Biochemist: The target is an integrase DNA-binding domain-containing protein from Methylobacterium oxalidis, possibly just one domain of it, and the binder is a nanobody.

Target sequence: MAQRPHPFVIDIKPAWHTPGRYTYSVGRIGKPKSYSAQTFATFSEARLAAQAELNELITAWERDSA

Starting nanobody: QVQLQESGGGLVQPGGSLRLSCAASGFTFSSSNMRWYRQAPGEEREFVAFIGVDGGFTNYADSVKGRFTISRDNGKNTLYLQMNSLKPEDTAVYFCVATDYDGNISWGQGTQVTVSS

Folding the sequences together gives this model.
Amino acid sequence: MAQRPHPFVIDIKPAWHTPGRYTYSVGRIGKPKSYSAQTFATFSEARLAAQAELNELITAWERDSA
Amino acid sequence: QVQLQESGGGLVQPGGSLRLSCAASGFTFSSSNMRWYRQAPGEEREFVAFIGVDGGFTNYADSVKGRFTISRDNGKNTLYLQMNSLKPEDTAVYFCVATDYDGNISWGQGTQVTVSS
Repeated sequence: MAQRPHPFVIDIKPAWHTPGRYTYSVGRIGKPKSYSAQTFATFSEARLAAQAELNELITAWERDSA
Repeated sequence: QVQLQESGGGLVQPGGSLRLSCAASGFTFSSSNMRWYRQAPGEEREFVAFIGVDGGFTNYADSVKGRFTISRDNGKNTLYLQMNSLKPEDTAVYFCVATDYDGNISWGQGTQVTVSS
């Protein structure tokens, strides 16, 4: 089943103040981004958490657009 | 206008429990991700817990995992934090925080939690 287009983006970056850990950001294109409050031990863990938050945003956006 | 009002804070002995509430109004609560933050005197604000719009995804700071539970009731426009096995290091002002999908962030005024014998 094809996923509908959505206006959100995610990004995973090394954590600025915590060497060896990762953080993520998520947000709507053209709007301020939400940054993760915690860091993650691996890129994969950060990506999974970012995807989970992204899915929540898509759900809310689709509900409001219906 | 957006309002977030925390309640349920107080003085409790170590090992005790408290349940914080955050009443929301002036926005679509069910379309916002919700977080709890806390701030101890002289320290920066610290993430405590996250809950997604439908309650299907939650996440916690390592320091509170297994002791705190975030929940929400979208029918009552209320966010909760159940705090068990409280420790003196949990002493802080606790803030309710809402983030919508347009990036708008709203903070509550905070409620004081003091864990002391």

How does this design sit on the target?

Structural biologist: It has no reliable placement. All the structures and binding effects we discuss are computed predictions, not measurements. Residues are numbered sequentially along each chain, without an antibody scheme, and each mutant is compared with the best design so far, the reference.

Biochemist: What does Y101D do, in CDR3?

Structural biologist: It ranks worse, so the starting design remains the reference. An aromatic ring gives way to a short acid, but neither version has a dependable pose, so contacts cannot explain the result.

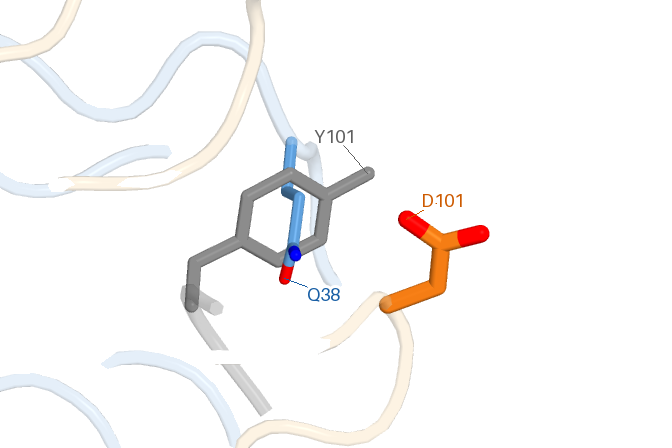
Y101D near target Gln38, with the old binder laid onto the new pose, the old side chain gray, the new one orange and target residues blue. Dashes in these pictures mark polar contacts in a single prediction; only those that persist from model to model count as bonds in the text.

Biochemist: And N33V, in CDR1?

Structural biologist: It is predicted to strengthen binding and becomes the reference. The nanobody now takes a defined position, with its Val33 against Glu56 and Leu57 of the target helix. A small hydrophobic side chain probably suits the leucine and the glutamate's carbon stem better than a polar amide does.

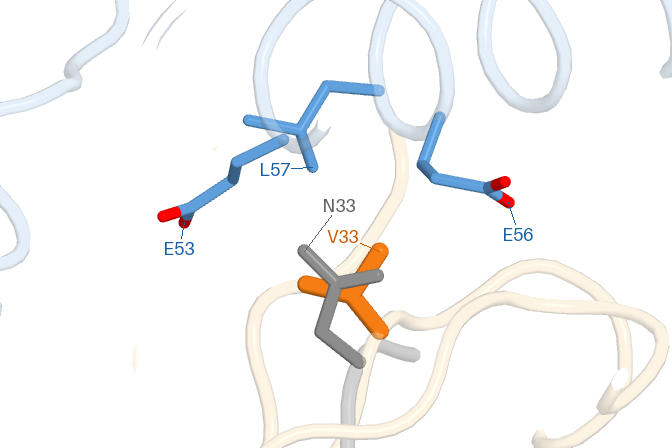
N33V beside target Glu53, Glu56 and Leu57.

Biochemist: What about G103L, in CDR3?

Structural biologist: Predicted affinity is higher, and the mutation is kept. The glycine only grazes target Arg28, Lys31 and Pro32, whereas leucine lies along the target strand at Val26, Gly27 and Arg28. Binder Ser31 loses a hydrogen bond to target Asp64, and binder Ile105 loses its packing against target Ser34, but covering the strand apparently outweighs both.

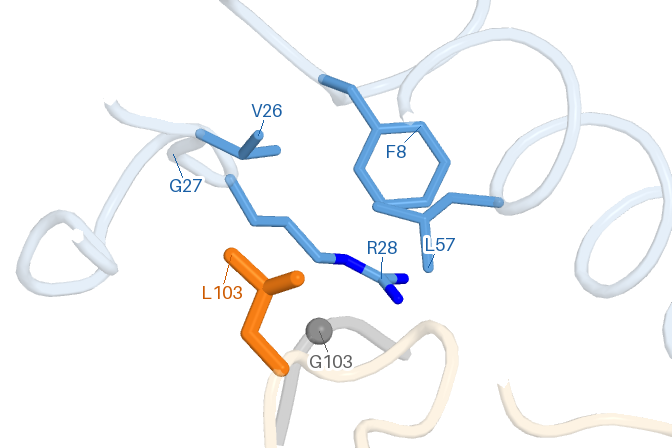
G103L with target Phe8, Val26, Gly27, Arg28 and Leu57.

Biochemist: How does S31N, in CDR1, fare?

Structural biologist: It ranks about the same, so serine stays. Serine brushes target Ala60, and asparagine brushes Ala60 and Asp64 without engaging either firmly. Binder Val53 also gains packing against target Glu56, to no evident benefit.

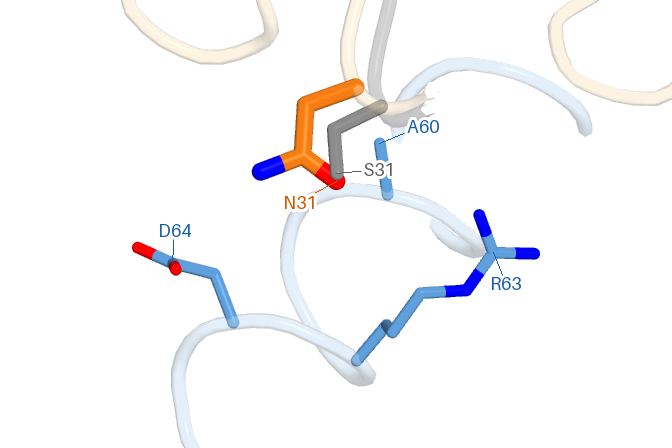
S31N near target Ala60, Arg63 and Asp64.

Biochemist: What happens with R35K+D54V, in CDR1 and CDR2?

Structural biologist: The pair is predicted to weaken binding and is dropped. Binder Arg35 forms a salt bridge with target Glu53 and a hydrogen bond to target Tyr24, and lysine keeps only the bridge. Binder Asp54 pairs with target Arg63, which uncharged valine cannot do. Elsewhere, binder Ser30 and Ser31 gain hydrogen bonds and Phe50 gains packing, evidently too little to compensate. Either mutation could be responsible.

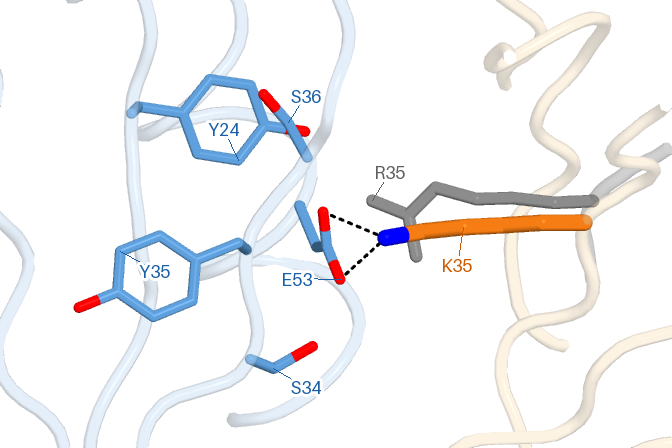
R35K with target Tyr24, Ser34, Tyr35, Ser36 and Glu53.

Biochemist: And F50H+Y101Q, in CDR2 and CDR3?

Structural biologist: That mutant ranks far worse and cannot be placed reliably. In the reference, Phe50 rests against target Glu53. Binder Tyr101 lies against target Ala60, Trp61 and Asp64, hydrogen-bonds to that aspartate, and bonds through its backbone to target Arg28. Both replacements are smaller and more polar, so lost packing is plausible, though their effects cannot be separated.

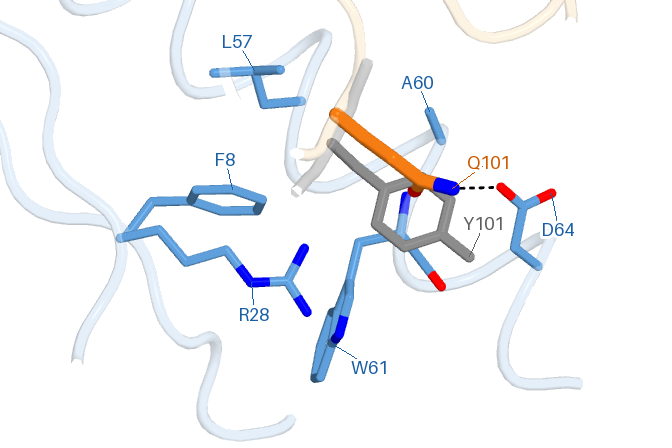
Y101Q among target Phe8, Arg28, Leu57, Ala60, Trp61 and Asp64.

Biochemist: What does F50R do by itself?

Structural biologist: Predicted affinity is far lower, and the pose becomes uncertain. Arginine might look like a natural partner for target Glu53, but binder Arg35 already pairs with that residue. I infer that this spot favors a flat, nonpolar face over another positive charge.

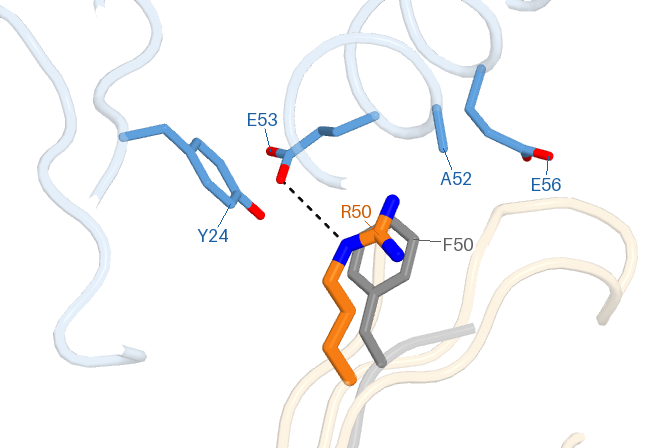
F50R near target Tyr24, Ala52, Glu53 and Glu56.

Biochemist: How about Y101N?

Structural biologist: It is predicted to impair binding, so tyrosine stays. Asparagine keeps the hydrogen bonds to target Arg28 and Asp64 and the packing against Ala60 and Trp61. It even adds a bond to the Ala60 backbone, while binder Leu103 reaches target Phe8. Packing against Asp64 disappears, so the ring's broader surface may matter, but the contacts give no clear explanation.

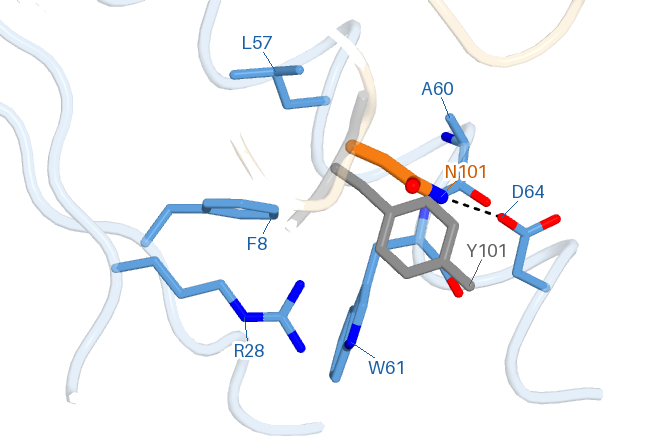
Y101N with target Arg28, Ala60, Trp61, Asp64 and their neighbors.

Biochemist: What about G52D, in CDR2?

Structural biologist: It is predicted to weaken binding greatly. Binder Gly52 sits just within reach of target Glu56, and with aspartate there the nanobody has no trustworthy placement. Crowding and repulsion between the acids are both possible causes.

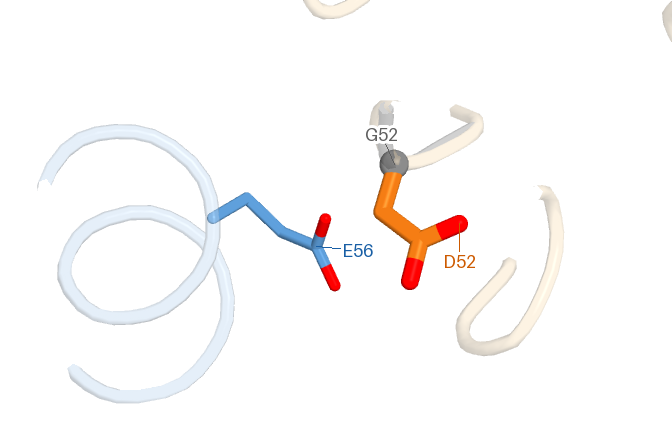
G52D beside target Glu56, with the mutant laid onto the reference pose.

Biochemist: And the neutral counterpart, G52N?

Structural biologist: It also ranks far worse, again without a settled pose. Charge alone therefore cannot explain both mutants. More likely there is little room for a side chain beside target Glu56, or the loop needs a backbone shape that glycine adopts most easily.

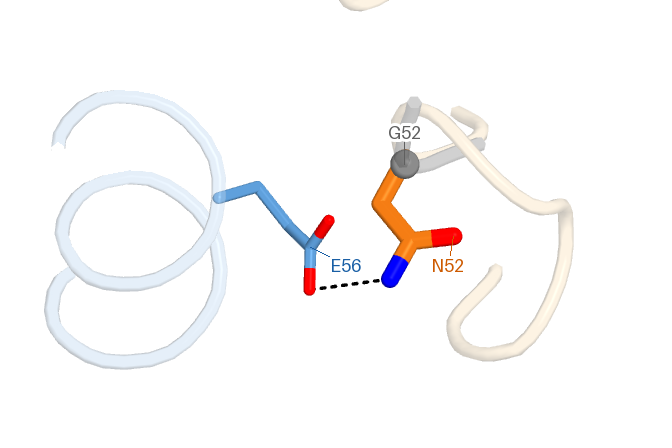
G52N beside target Glu56.

Biochemist: Back in CDR1, what does V33I do?

Structural biologist: Predicted affinity is essentially unchanged, and valine stays. Isoleucine keeps contact with target Glu56 and Leu57 and extends to Glu53, while binder Leu103 also meets Leu57. However, binder Tyr37 loses its hydrogen bond to the backbone of target Ser36, so the gains and the loss may cancel.

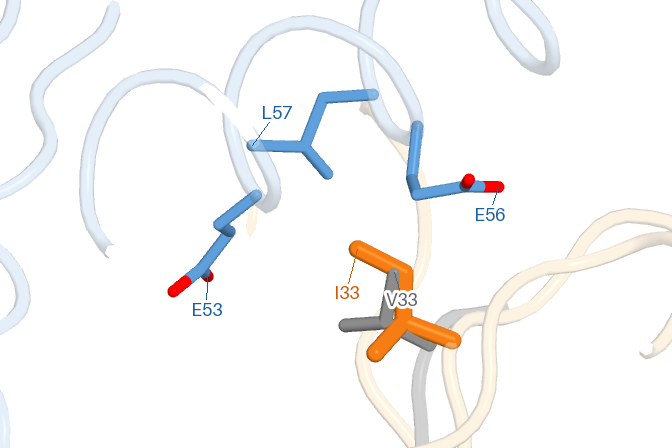
V33I with target Glu53, Glu56 and Leu57.

Biochemist: And R35P?

Structural biologist: It is predicted to impair binding severely, leaving no credible pose. Proline can supply neither arginine's salt bridge to target Glu53 nor its hydrogen bond to Tyr24. It also lacks a backbone amide hydrogen and may distort the nanobody locally.

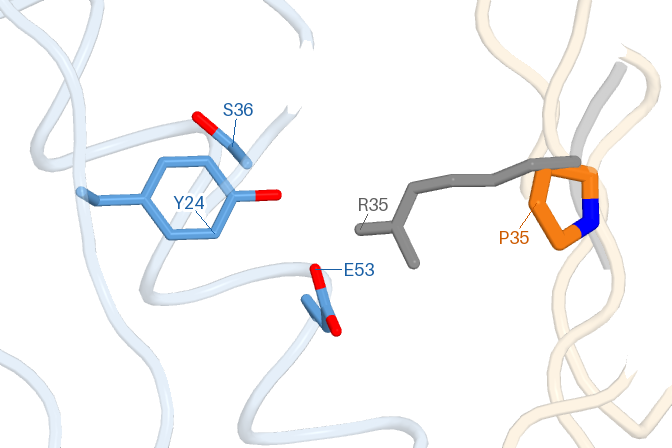
R35P near target Tyr24, Ser36 and Glu53.

Biochemist: How does Y101E compare with the reference?

Structural biologist: It ranks worse. Glutamate retains the backbone bond to target Arg28 and the packing against Ala60 and Trp61, but puts a negative charge near Asp64, where tyrosine offers a hydrogen bond. Binder Tyr37 also loses its bond to target Ser36. These changes may outweigh the new contacts of binder Leu103 with target Phe8 and Leu57.

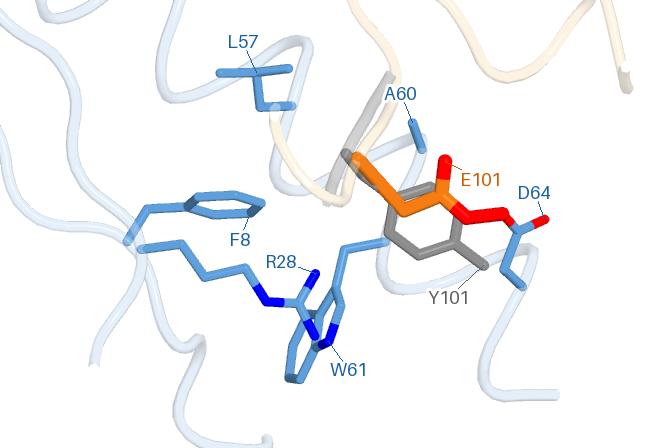
Y101E with target Arg28, Ala60, Trp61, Asp64 and nearby residues.

Biochemist: What about V33M?

Structural biologist: Predicted affinity is lower. Like isoleucine, methionine touches target Glu53, Glu56 and Leu57, with binder Leu103 gaining Leu57 and binder Tyr37 losing its bond to Ser36. This time, binder Arg35 also loses its bond to target Tyr24, suggesting that the longer side chain disturbs neighboring polar contacts.

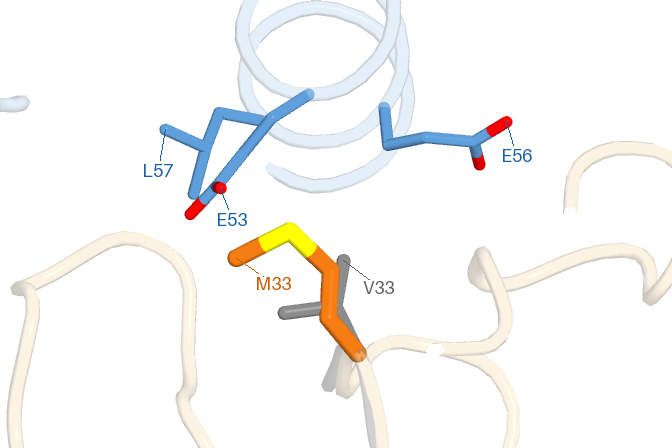
V33M beside target Glu53, Glu56 and Leu57.

Biochemist: What does F57Y do, in CDR2?

Structural biologist: It is predicted to improve binding and joins N33V and G103L in the reference. Both rings rest against Ala52 of the target helix, so the contacts do not explain the gain. The added hydroxyl might simply suit a partly exposed position.

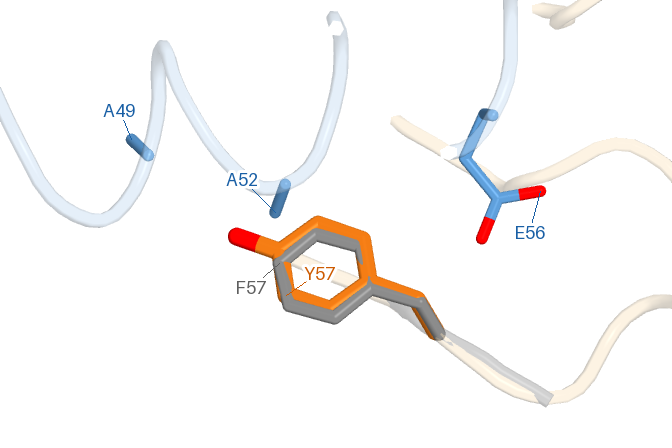
F57Y near target Ala49, Ala52 and Glu56.

Biochemist: And V53L+Y101D, in CDR2 and CDR3?

Structural biologist: This mutant ranks better, and both mutations are carried forward. Binder Leu53 keeps valine's backbone hydrogen bond to target Glu56 and adds packing along the helix at Glu56, Thr59 and Ala60. Binder Asp101 holds the backbone bond to target Arg28 and still meets Ala60 and Trp61, but trades tyrosine's contacts with Asp64 for a close approach of like charges. Binder Leu103 gains target Phe8. Leucine plausibly drives the gain, since Y101D alone ranks worse in the starting design, but that background differs and nothing isolates V53L.

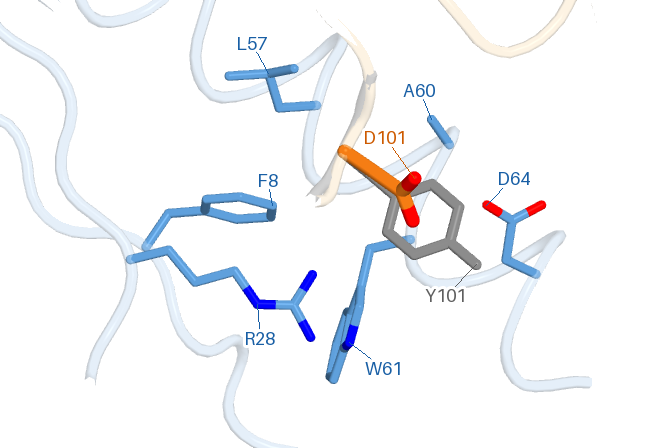
Y101D among target Phe8, Arg28, Leu57, Ala60, Trp61 and Asp64.

Biochemist: What happens with L53T+L103Q?

Structural biologist: Predicted affinity is far lower, and the placement becomes unreliable, so both leucines stay. In the reference, Leu53 covers the target helix, while Leu103 nestles among target Phe8, Val26, Gly27, Arg28 and Leu57. More polar replacements probably cover these surfaces poorly, though I cannot apportion the loss.

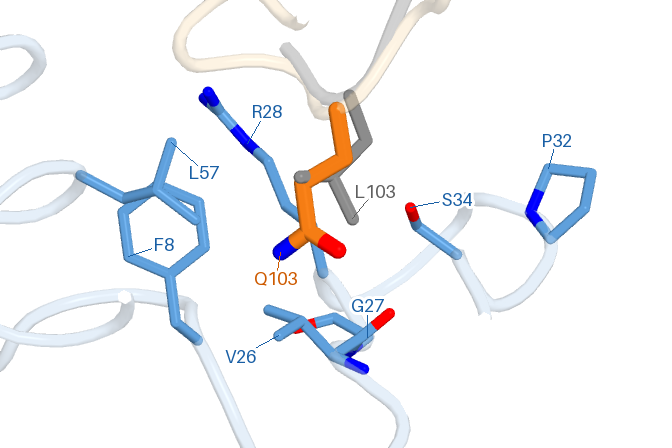
L103Q near target Phe8, Val26, Gly27, Arg28 and Leu57, with the mutant laid onto the reference pose.

Biochemist: And S31N+I105S, in CDR1 and CDR3?

Structural biologist: Together they are predicted to strengthen binding, and both are kept. Where serine only skims the target, Asn31 hydrogen-bonds to target Asp64 and the Ala60 backbone, and leans against Ala60 and Arg63. Binder Ile105 has just a glancing contact with target Ser34, and Ser105 has no persistent partner. S31N alone is neutral in an earlier reference, so its new bonds may depend on the intervening mutations or on I105S, which could also contribute in its own right.

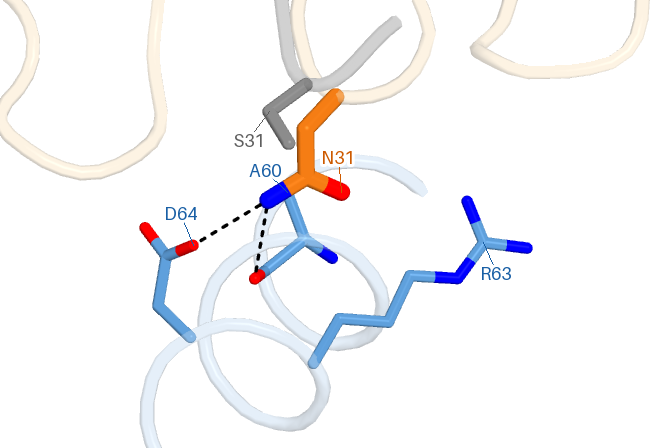
S31N with target Ala60, Arg63 and Asp64.

Biochemist: Which design is best overall?

Structural biologist: That last mutant, which carries S31N+N33V+V53L+F57Y+Y101D+G103L+I105S. It ranks far better than the start and has a confidently predicted interface.

Final nanobody: QVQLQESGGGLVQPGGSLRLSCAASGFTFSNSVMRWYRQAPGEEREFVAFIGLDGGYTNYADSVKGRFTISRDNGKNTLYLQMNSLKPEDTAVYFCVATDDDLNSSWGQGTQVTVSS

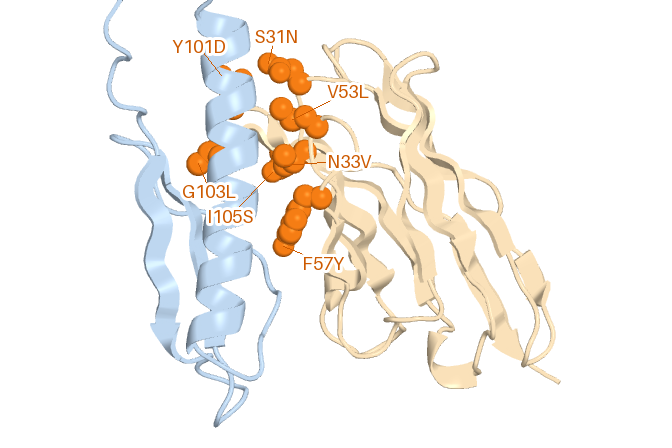
The whole final complex, with the target pale blue, the binder pale orange and side chains that differ from the start as orange spheres.

Biochemist: So what does this target want from a binder?

Structural biologist: The predictions favor well-fitted hydrophobic side chains over its helix and neighboring strand. On the binder, that means leucine at 103 for the patch around target Phe8, Val26 and Leu57, valine or isoleucine at 33 by Glu56, and probably leucine at 53 along Glu56, Thr59 and Ala60. Aromatic rings suit positions 50 and 57, with phenylalanine against target Glu53 and tyrosine against Ala52.

Polar partners surround that packing. Binder Arg35 engages target Glu53 and Tyr24, and binder Asn31 bonds to target Ala60 and Asp64. Binder Asp54, Asp62 and Asp102 pair with target Arg63, Arg21 and Arg28, respectively, while framework Tyr37 and Phe47 cover the target loop around Ala37, although no mutant isolates these acids or framework rings. Binder position 101 bonds through its backbone to target Arg28. Tyrosine there ranks above every single replacement, and aspartate is carried forward only alongside Leu53.

The predictions disfavor replacing binder Gly52 with aspartate or asparagine, putting proline at 35, arginine at 50 or methionine at 33, and making positions 53 and 103 polar together.